# Mutating a minibinder against a Treponema Hpt domain-containing protein

The target was an Hpt domain-containing protein from *Treponema lecithinolyticum*.

Target sequence: MEENISIEFSQALAGLDGDKDLYKTLLDCWFEEKQFDKTVLEKLIAKDGKISAASYVHRMKGAAGALGAQALFKAAQELENILKEKTQGDIAKACEQMDMLYRKTNAALNAIRTNL

Starting binder sequence: MSIEEEVKEFLDKNLDSDPETFQKNLEKFVKERSPEELRSYFKEMIKILKGVDKKNLKRILFLVISAAVNTDNDEIDEVFSEFKKDLSEAIKKK

The two are predicted to dock like this:
Amino acid sequence: MEENISIEFSQALAGLDGDKDLYKTLLDCWFEEKQFDKTVLEKLIAKDGKISAASYVHRMKGAAGALGAQALFKAAQELENILKEKTQGDIAKACEQMDMLYRKTNAALNAIRTNL
Amino acid sequence: MSIEEEVKEFLDKNLDSDPETFQKNLEKFVKERSPEELRSYFKEMIKILKGVDKKNLKRILFLVISAAVNTDNDEIDEVFSEFKKDLSEAIKKK
């Protein structure tokens, strides 16, 4: 994907009642551990099944939304729906999309973090 | 069972669990209760959570905010907002 990832920072901040310190706290928590690892997801699918993999994706989806990472939020929601068999889709392609958006989102979030 | 006992049971089970388990159980807890019940439960949770160290309290706040987004329920938005505010204030006092 050639597009830069845009973070909906103003909307995310509004959802936190304008609390920049709280947003920074969420960013710090987000970066304390890897929120998505394609290899972990693939192992969950193979060993524990698609519902367990959906729970893994679900875990980070809400946090991405709260931070204003809408592209990642939407990709996580789509992958979760595919894994739950609520929509049809190519799991491998959705995982690659998720992995790529995760990396780009982290770059954008890190740029925001350094400027807070 | 009293509100205090239910809240203690929830927190005893979940405070030391992995983040995925905590978040899913919180989302289920929220889904099963009315807004007024949740307000009472969250106020009681704060009393216990004030005793948690700053680092873990920040992690709990992160999971609560994630759960609020995933729940996507306008009827409890204010209750979640109050809970997030109480947690944030508890963090700032440490």

All structures were computed, so every effect on binding is a prediction rather than a measurement.

## Trial 1: Lys24Phe/Arg59Glu

When Lys24Phe/Arg59Glu was introduced, the predicted complex was weaker, and the starting design remained the running best. Binder Arg59 had formed a salt bridge with target Glu32, whereas glutamate put a negative charge beside target Glu32 and Glu33. Position 24 made no lasting contact either way, so repulsion was a plausible cause, though it was not isolated.

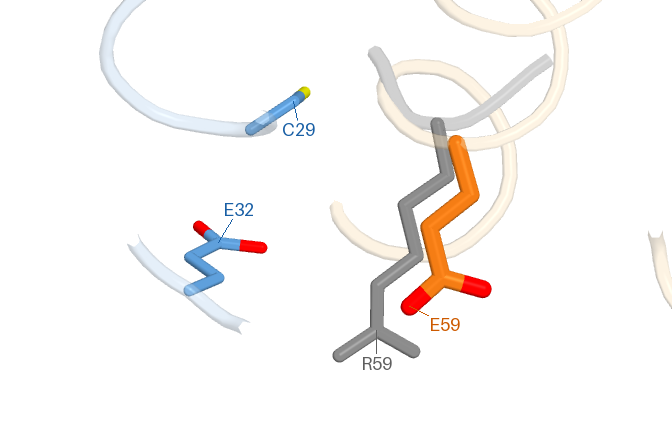
Arg59Glu, with the old side chain in gray, the new in orange, and target Cys29 and Glu32 in blue. The close-ups each come from a single predicted structure, whose polar contacts are dashed; the text follows the consensus of the predictions, so the two can differ.

## Trial 2: Glu20Ser/Glu27Leu

With Glu20Ser/Glu27Leu, predicted binding went down sharply. Binder Glu20 had rested against target Tyr56 and Arg59, while serine only grazed target Ser55. Leucine could not keep Glu27's hydrogen bond to target His58, and the binder shifted. Either mutation could have been responsible.

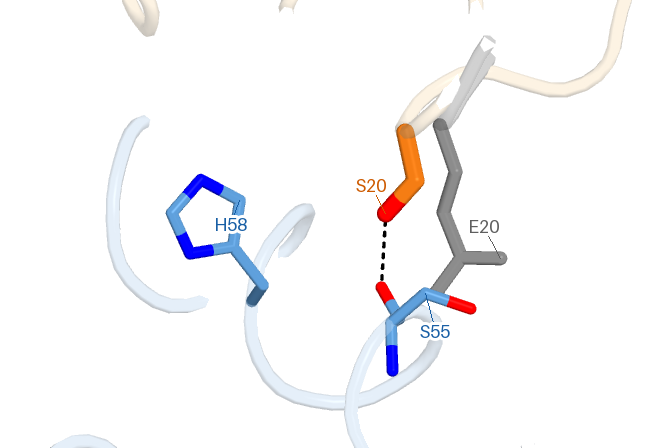
Glu20Ser near target Ser55 and His58, with the old binder superimposed on the new pose.

## Trial 3: Lys92Glu

Lys92Glu yielded a binder expected to grip the target less firmly than the running best. The charge reversal removed a salt bridge to target Asp19, and the bridge from binder Arg59 to target Glu32 also disappeared. New hydrogen bonds elsewhere apparently did not compensate.

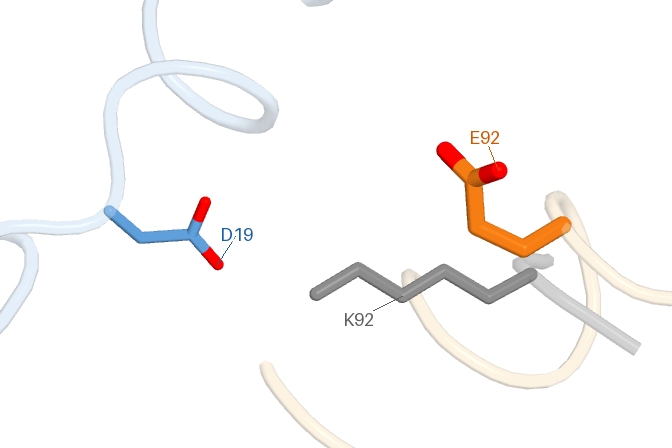
Lys92Glu near target Asp19.

## Trial 4: Glu27Gln

The binder with Glu27Gln was predicted to underperform the running best by a wide margin. Glutamine is about the size of glutamate, yet it lost the hydrogen bond to target His58, and the binder moved. This suggested that the charged carboxylate itself mattered.

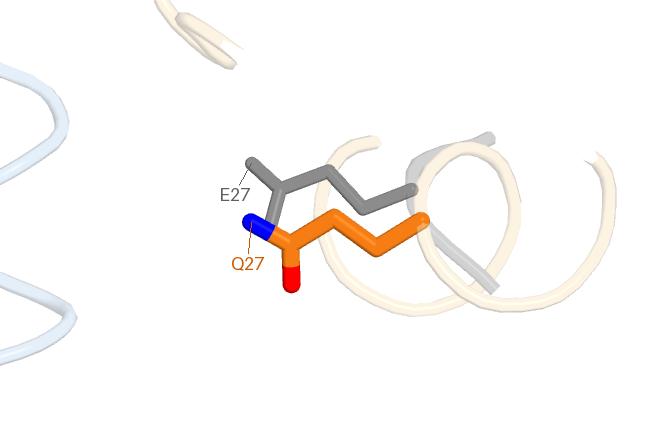
Glu27Gln, with the old binder superimposed on the new pose and no target residue near enough to draw.

## Trial 5: Phe62Leu/Lys84Leu

When Phe62Leu/Lys84Leu was introduced, the modelled complex was much weaker. Binder Phe62 had nestled among target Leu26, Cys29, Trp30 and Ala63, of which leucine kept only Cys29. Position 84 went from brushing target Gly15 to lying against target Leu22. The binder also shifted, losing contacts with target Arg59, and neither mutation could be blamed alone.

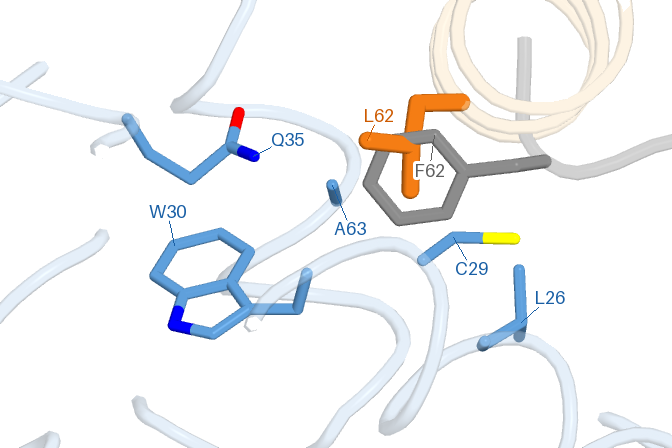
Phe62Leu among target Leu26, Cys29, Trp30, Gln35 and Ala63.

## Trial 6: Lys58Leu

With Lys58Leu, predicted binding fell steeply, and the binder could not be placed reliably on the target. Binder Lys58 had leaned on target Thr25, a modest contact that did not explain so large a loss.

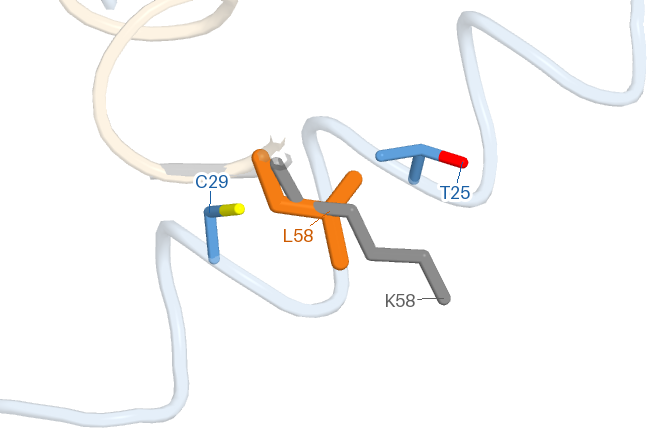
Lys58Leu near target Thr25 and Cys29, with the variant superimposed on the earlier pose.

## Trial 7: Lys8Gly/Ile65Ala/Ser81Arg/Ser88Asn

Lys8Gly/Ile65Ala/Ser81Arg/Ser88Asn yielded a binder predicted to grip more firmly, and it became the running best. Binder Ser81 had hardly reached target Asp17, but the longer, positive arginine formed a salt bridge with it and met target Gly15. Position 88 went from skimming target Asp19 to resting on target Leu22.

Shrinking Ile65 gave up target Leu22 but kept Leu26, and position 8 stayed out of contact. The added reach at 81 and 88 may have helped, although the mutations were not separated.

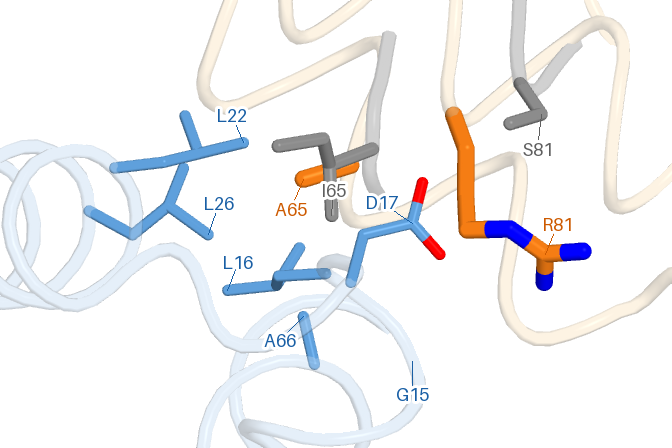
Ile65Ala and Ser81Arg with target Gly15, Leu16, Asp17, Leu22, Leu26 and Ala66.

## Trial 8: Phe62Leu

The binder with Phe62Leu was predicted to outbind the running best and replaced it. Leucine kept target Cys29 and Ala63 while giving up Leu26, Trp30 and Gln35. Meanwhile, binder Lys58 settled against target Glu32, and binder Ser66 gained a hydrogen bond to the backbone of target Arg59.

The smaller residue may have let this version of the binder seat better. The same mutation had been part of a losing pair in trial 5, so its value probably depended on the surrounding sequence.

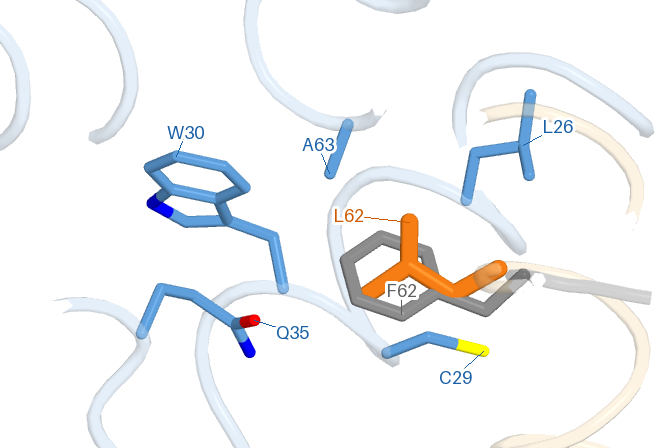
Phe62Leu beside target Leu26, Cys29, Trp30, Gln35 and Ala63.

## Trial 9: Lys58Met/Asn70His/Asn88Ile/Lys92Tyr

When Lys58Met/Asn70His/Asn88Ile/Lys92Tyr was introduced, the predicted complex was far weaker, with no dependable binding arrangement. Binder Lys58 and Lys92 had formed salt bridges with target Glu32 and Asp21, respectively. Binder Asn88 had hydrogen-bonded to target Asp21 and Thr25, while Asn70 had made only glancing contact. Removing so much polar pairing probably contributed.

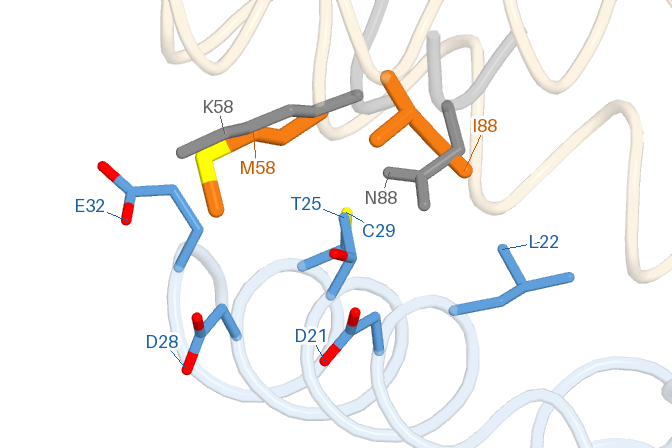
Lys58Met and Asn88Ile with target Asp21, Leu22, Thr25, Asp28, Cys29 and Glu32.

## Trial 10: Leu62Phe/Arg81Ser

With Leu62Phe/Arg81Ser, computed binding went down, so Leu62 and Arg81 were retained. Phenylalanine regained target Leu26, Trp30 and Gln35, while serine lost the salt bridge to target Asp17. As in trial 8, the ring's broader contact did not mean a better design, though arginine's separate contribution remained unknown.

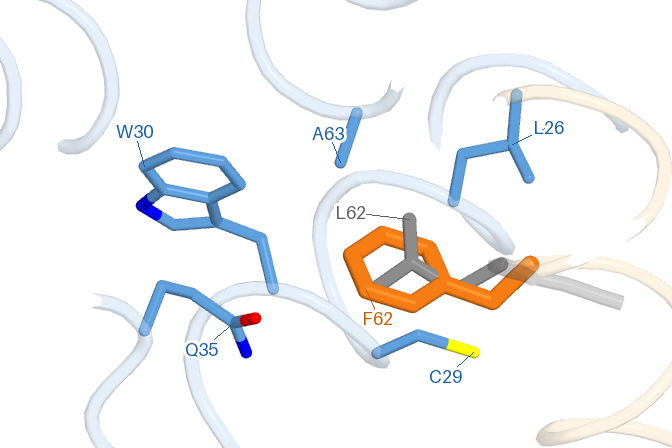
Leu62Phe among target Leu26, Cys29, Trp30, Gln35 and Ala63.

## Trial 11: Ser17Gln/Lys84Leu

Ser17Gln/Lys84Leu yielded a binder expected to hold the target more firmly, and both mutations were carried forward. Binder position 17, in a loop, made no persistent contact before or after. At 84, both side chains lay against target Leu22, whose nonpolar surface may have suited leucine better in this background, despite the paired loss in trial 5. Binder Asn70 and Arg81 also gained hydrogen bonds to the backbones of target His58 and Gly15, respectively. Neither mutation was tested alone.

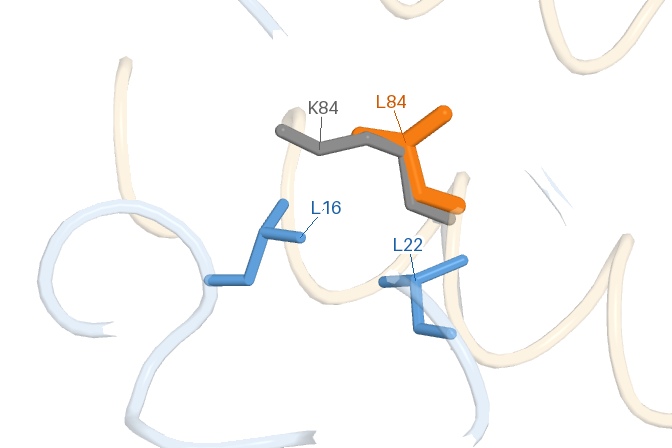
Lys84Leu beside target Leu16 and Leu22.

## Trial 12: Arg59Val/Ile91Pro

The binder with Arg59Val/Ile91Pro was predicted to fall short of the running best. Valine lost the salt bridge that binder Arg59 now made with target Glu33. Proline lost Ile91's faint contact with target Thr25 and may have strained the binder's fifth helix, where neighbouring Lys92 lost its bridge to target Asp21.

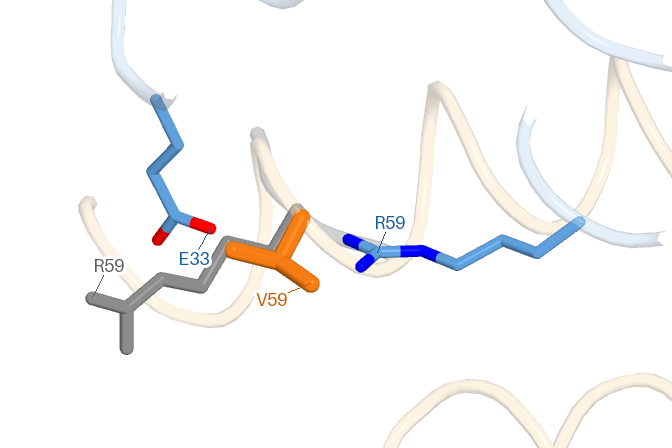
Binder Arg59Val near target Glu33 and the target's own Arg59.

## Trial 13: Glu20Phe/Leu61Arg/Leu62Phe/Asn70Phe

When Glu20Phe/Leu61Arg/Leu62Phe/Asn70Phe was introduced, the modelled complex was much weaker and its geometry uncertain. Phenylalanines could not reproduce Glu20's salt bridge to target Arg59 or Asn70's hydrogen bonds to target His58. Leu61Arg put a charge where leucine had met target Leu22, Thr25 and Leu26, and Leu62Phe undid an earlier gain. Any of these could have contributed.

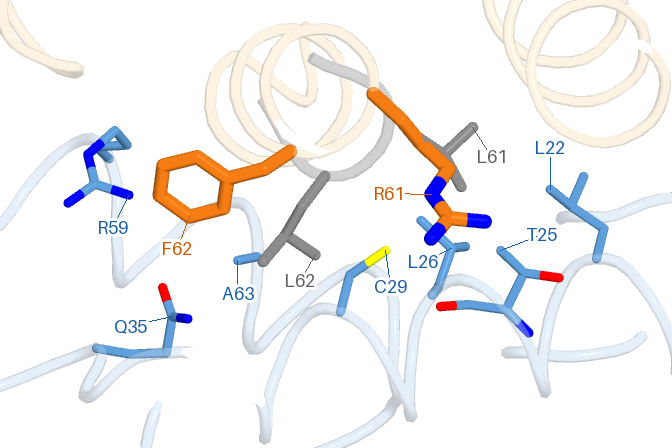
Leu62Phe and Leu61Arg near target Leu22, Thr25, Leu26, Cys29 and Ala63, with the variant superimposed on the earlier pose.

## Trial 14: Ser66Gln/Ile91Leu

With Ser66Gln/Ile91Leu, predicted binding dropped greatly. Binder Ser66 had sat against target Gly62 and Ala63, hydrogen-bonding to the target backbone at Arg59 and Ala63. Glutamine stayed in contact but lost those bonds, perhaps being too long for so close an approach. Position 91 only brushed target Thr25 either way.

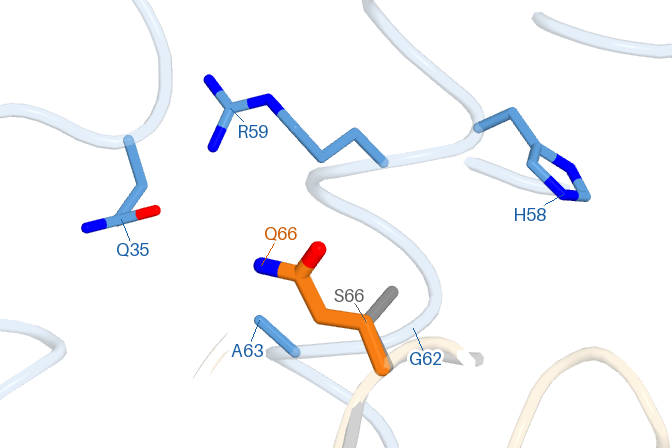
Ser66Gln with target Gln35, His58, Arg59, Gly62 and Ala63.

## Trial 15: Asn70Arg/Asn88Ser

Asn70Arg/Asn88Ser yielded a binder predicted to grip far less firmly than the running best. Arginine lost Asn70's hydrogen bonds to target His58 and found no stable partner. Serine at 88 kept target Thr25 but lost Asp21 and Leu22. Asparagine's intermediate length seemed to suit both sites.

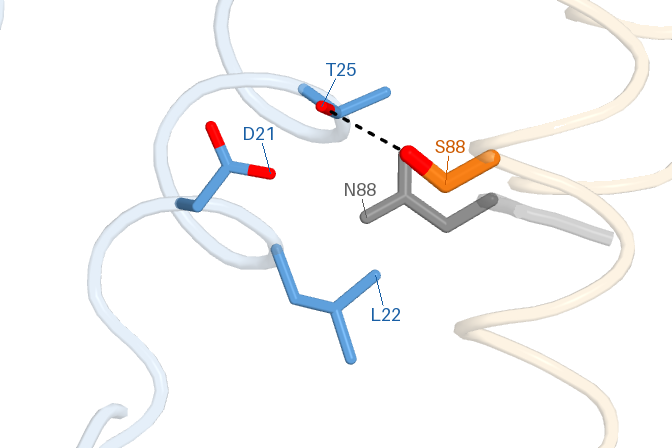
Asn88Ser beside target Asp21, Leu22 and Thr25.

## Trial 16: Glu27Lys/Leu61Tyr/Ala65Gln/Asn88Ser

The binder with Glu27Lys/Leu61Tyr/Ala65Gln/Asn88Ser was predicted to trail far behind the running best, and its placement was unresolved. The mutations reversed the charge facing target His58, enlarged residues that had touched target Leu26, and shortened the partner of target Asp21 and Thr25. Crowding and lost hydrogen bonds were both possible causes.

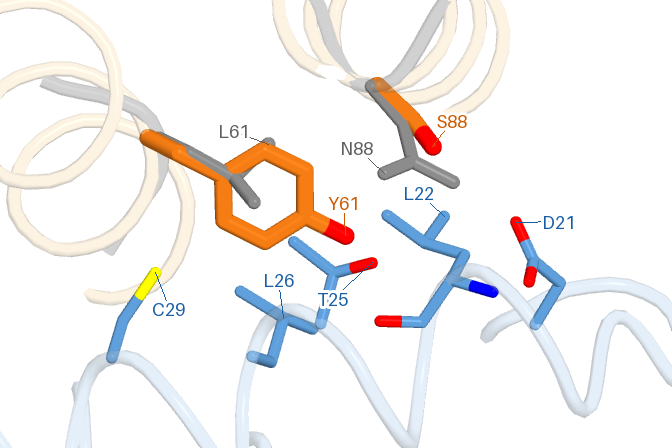
Leu61Tyr and Asn88Ser near target Asp21, Leu22, Thr25, Leu26 and Cys29, with the variant superimposed on the earlier pose.

## Trial 17: Gln23Thr

When Gln23Thr was introduced, the predicted complex was about as tight as before, and the running best was kept. Threonine only grazed target Arg59, where glutamine had rested, while binder Leu63 gained contact with that arginine. Glutamine therefore appeared replaceable here.

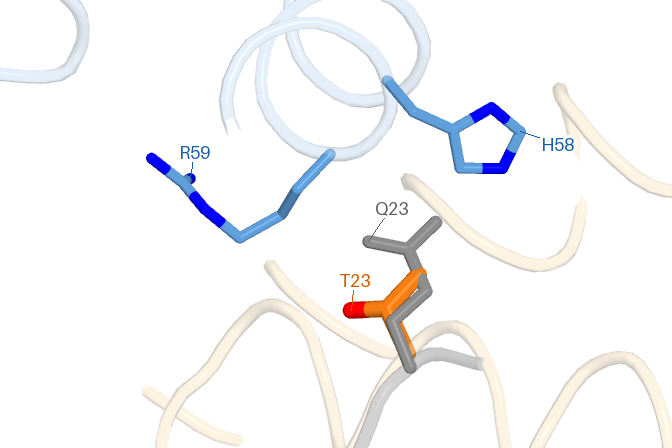
Gln23Thr near target His58 and Arg59.

## Trial 18: Glu27Ser

With Glu27Ser, computed binding went down. The short serine lost glutamate's hydrogen bond to target His58, and binder Asn70 lost its bond to that histidine's backbone. Together with Glu27Gln, this suggested that position 27 needed both reach and negative charge.

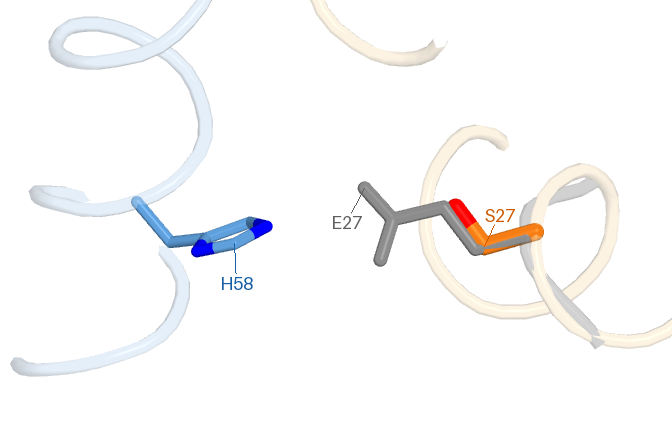
Glu27Ser near target His58.

## Trial 19: Pro19Phe/Gln23Met/Lys58Glu/Val69Leu

Pro19Phe/Gln23Met/Lys58Glu/Val69Leu yielded a binder expected to grip much less firmly than the running best. Binder positions 19 and 23 still touched target Arg59, and position 69 still covered target Gly62, Gly65 and Ala66. The clearest suspect was Lys58Glu, which turned a salt bridge with target Glu32 into a meeting of like charges, though added bulk elsewhere may also have mattered.

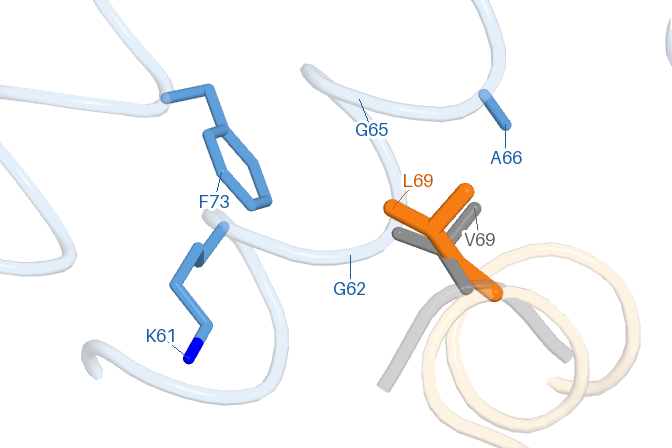
Val69Leu with target Lys61, Gly62, Gly65, Ala66 and Phe73.

## What the predictions favored

The best design came from trial 11 and carried Lys8Gly/Ser17Gln/Phe62Leu/Ile65Ala/Ser81Arg/Lys84Leu/Ser88Asn. Its interface was modelled with confidence, and its predicted binding was far better than that of the starting design.

Final binder sequence: MSIEEEVGEFLDKNLDQDPETFQKNLEKFVKERSPEELRSYFKEMIKILKGVDKKNLKRILLLVASAAVNTDNDEIDEVFREFLKDLNEAIKKK

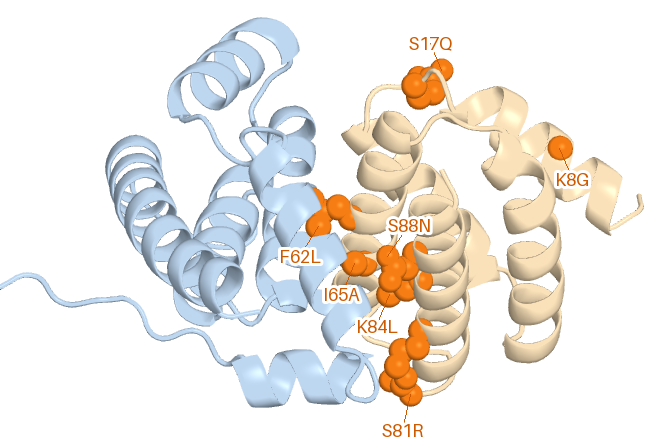
The whole final complex, with the target in pale blue, the binder in pale orange, and side chains that differ from the start as orange spheres.

At the centre, the predictions favored compact side chains on the binder's fourth helix. Leu61, Leu62 and Ala65 covered a largely nonpolar patch including target Leu22, Leu26, Cys29 and Ala63, with leucine preferred to phenylalanine at 62 once the trial 7 mutations were present. Binder Ser66 and Val69 fitted against the target's glycines and alanines, the serine bonding to the backbone.

Around this core, they favored matched polar partners: binder Glu27 and Asn70 for target His58, binder Glu20 for target Arg59, and binder Asn88 for target Asp21 and Thr25. Positive side chains at binder positions 58, 59, 81 and 92 faced target Glu32, Glu33, Asp17 and Asp21, respectively, while binder Leu84 added nonpolar contact with target Leu22.

Many of these preferences were inferred from combined mutations. Within that limit, the predictions argued against replacing binder Glu27 or Lys58, placing negative charges opposite the target's acidic residues, and putting larger side chains at binder positions 61, 66 or 70.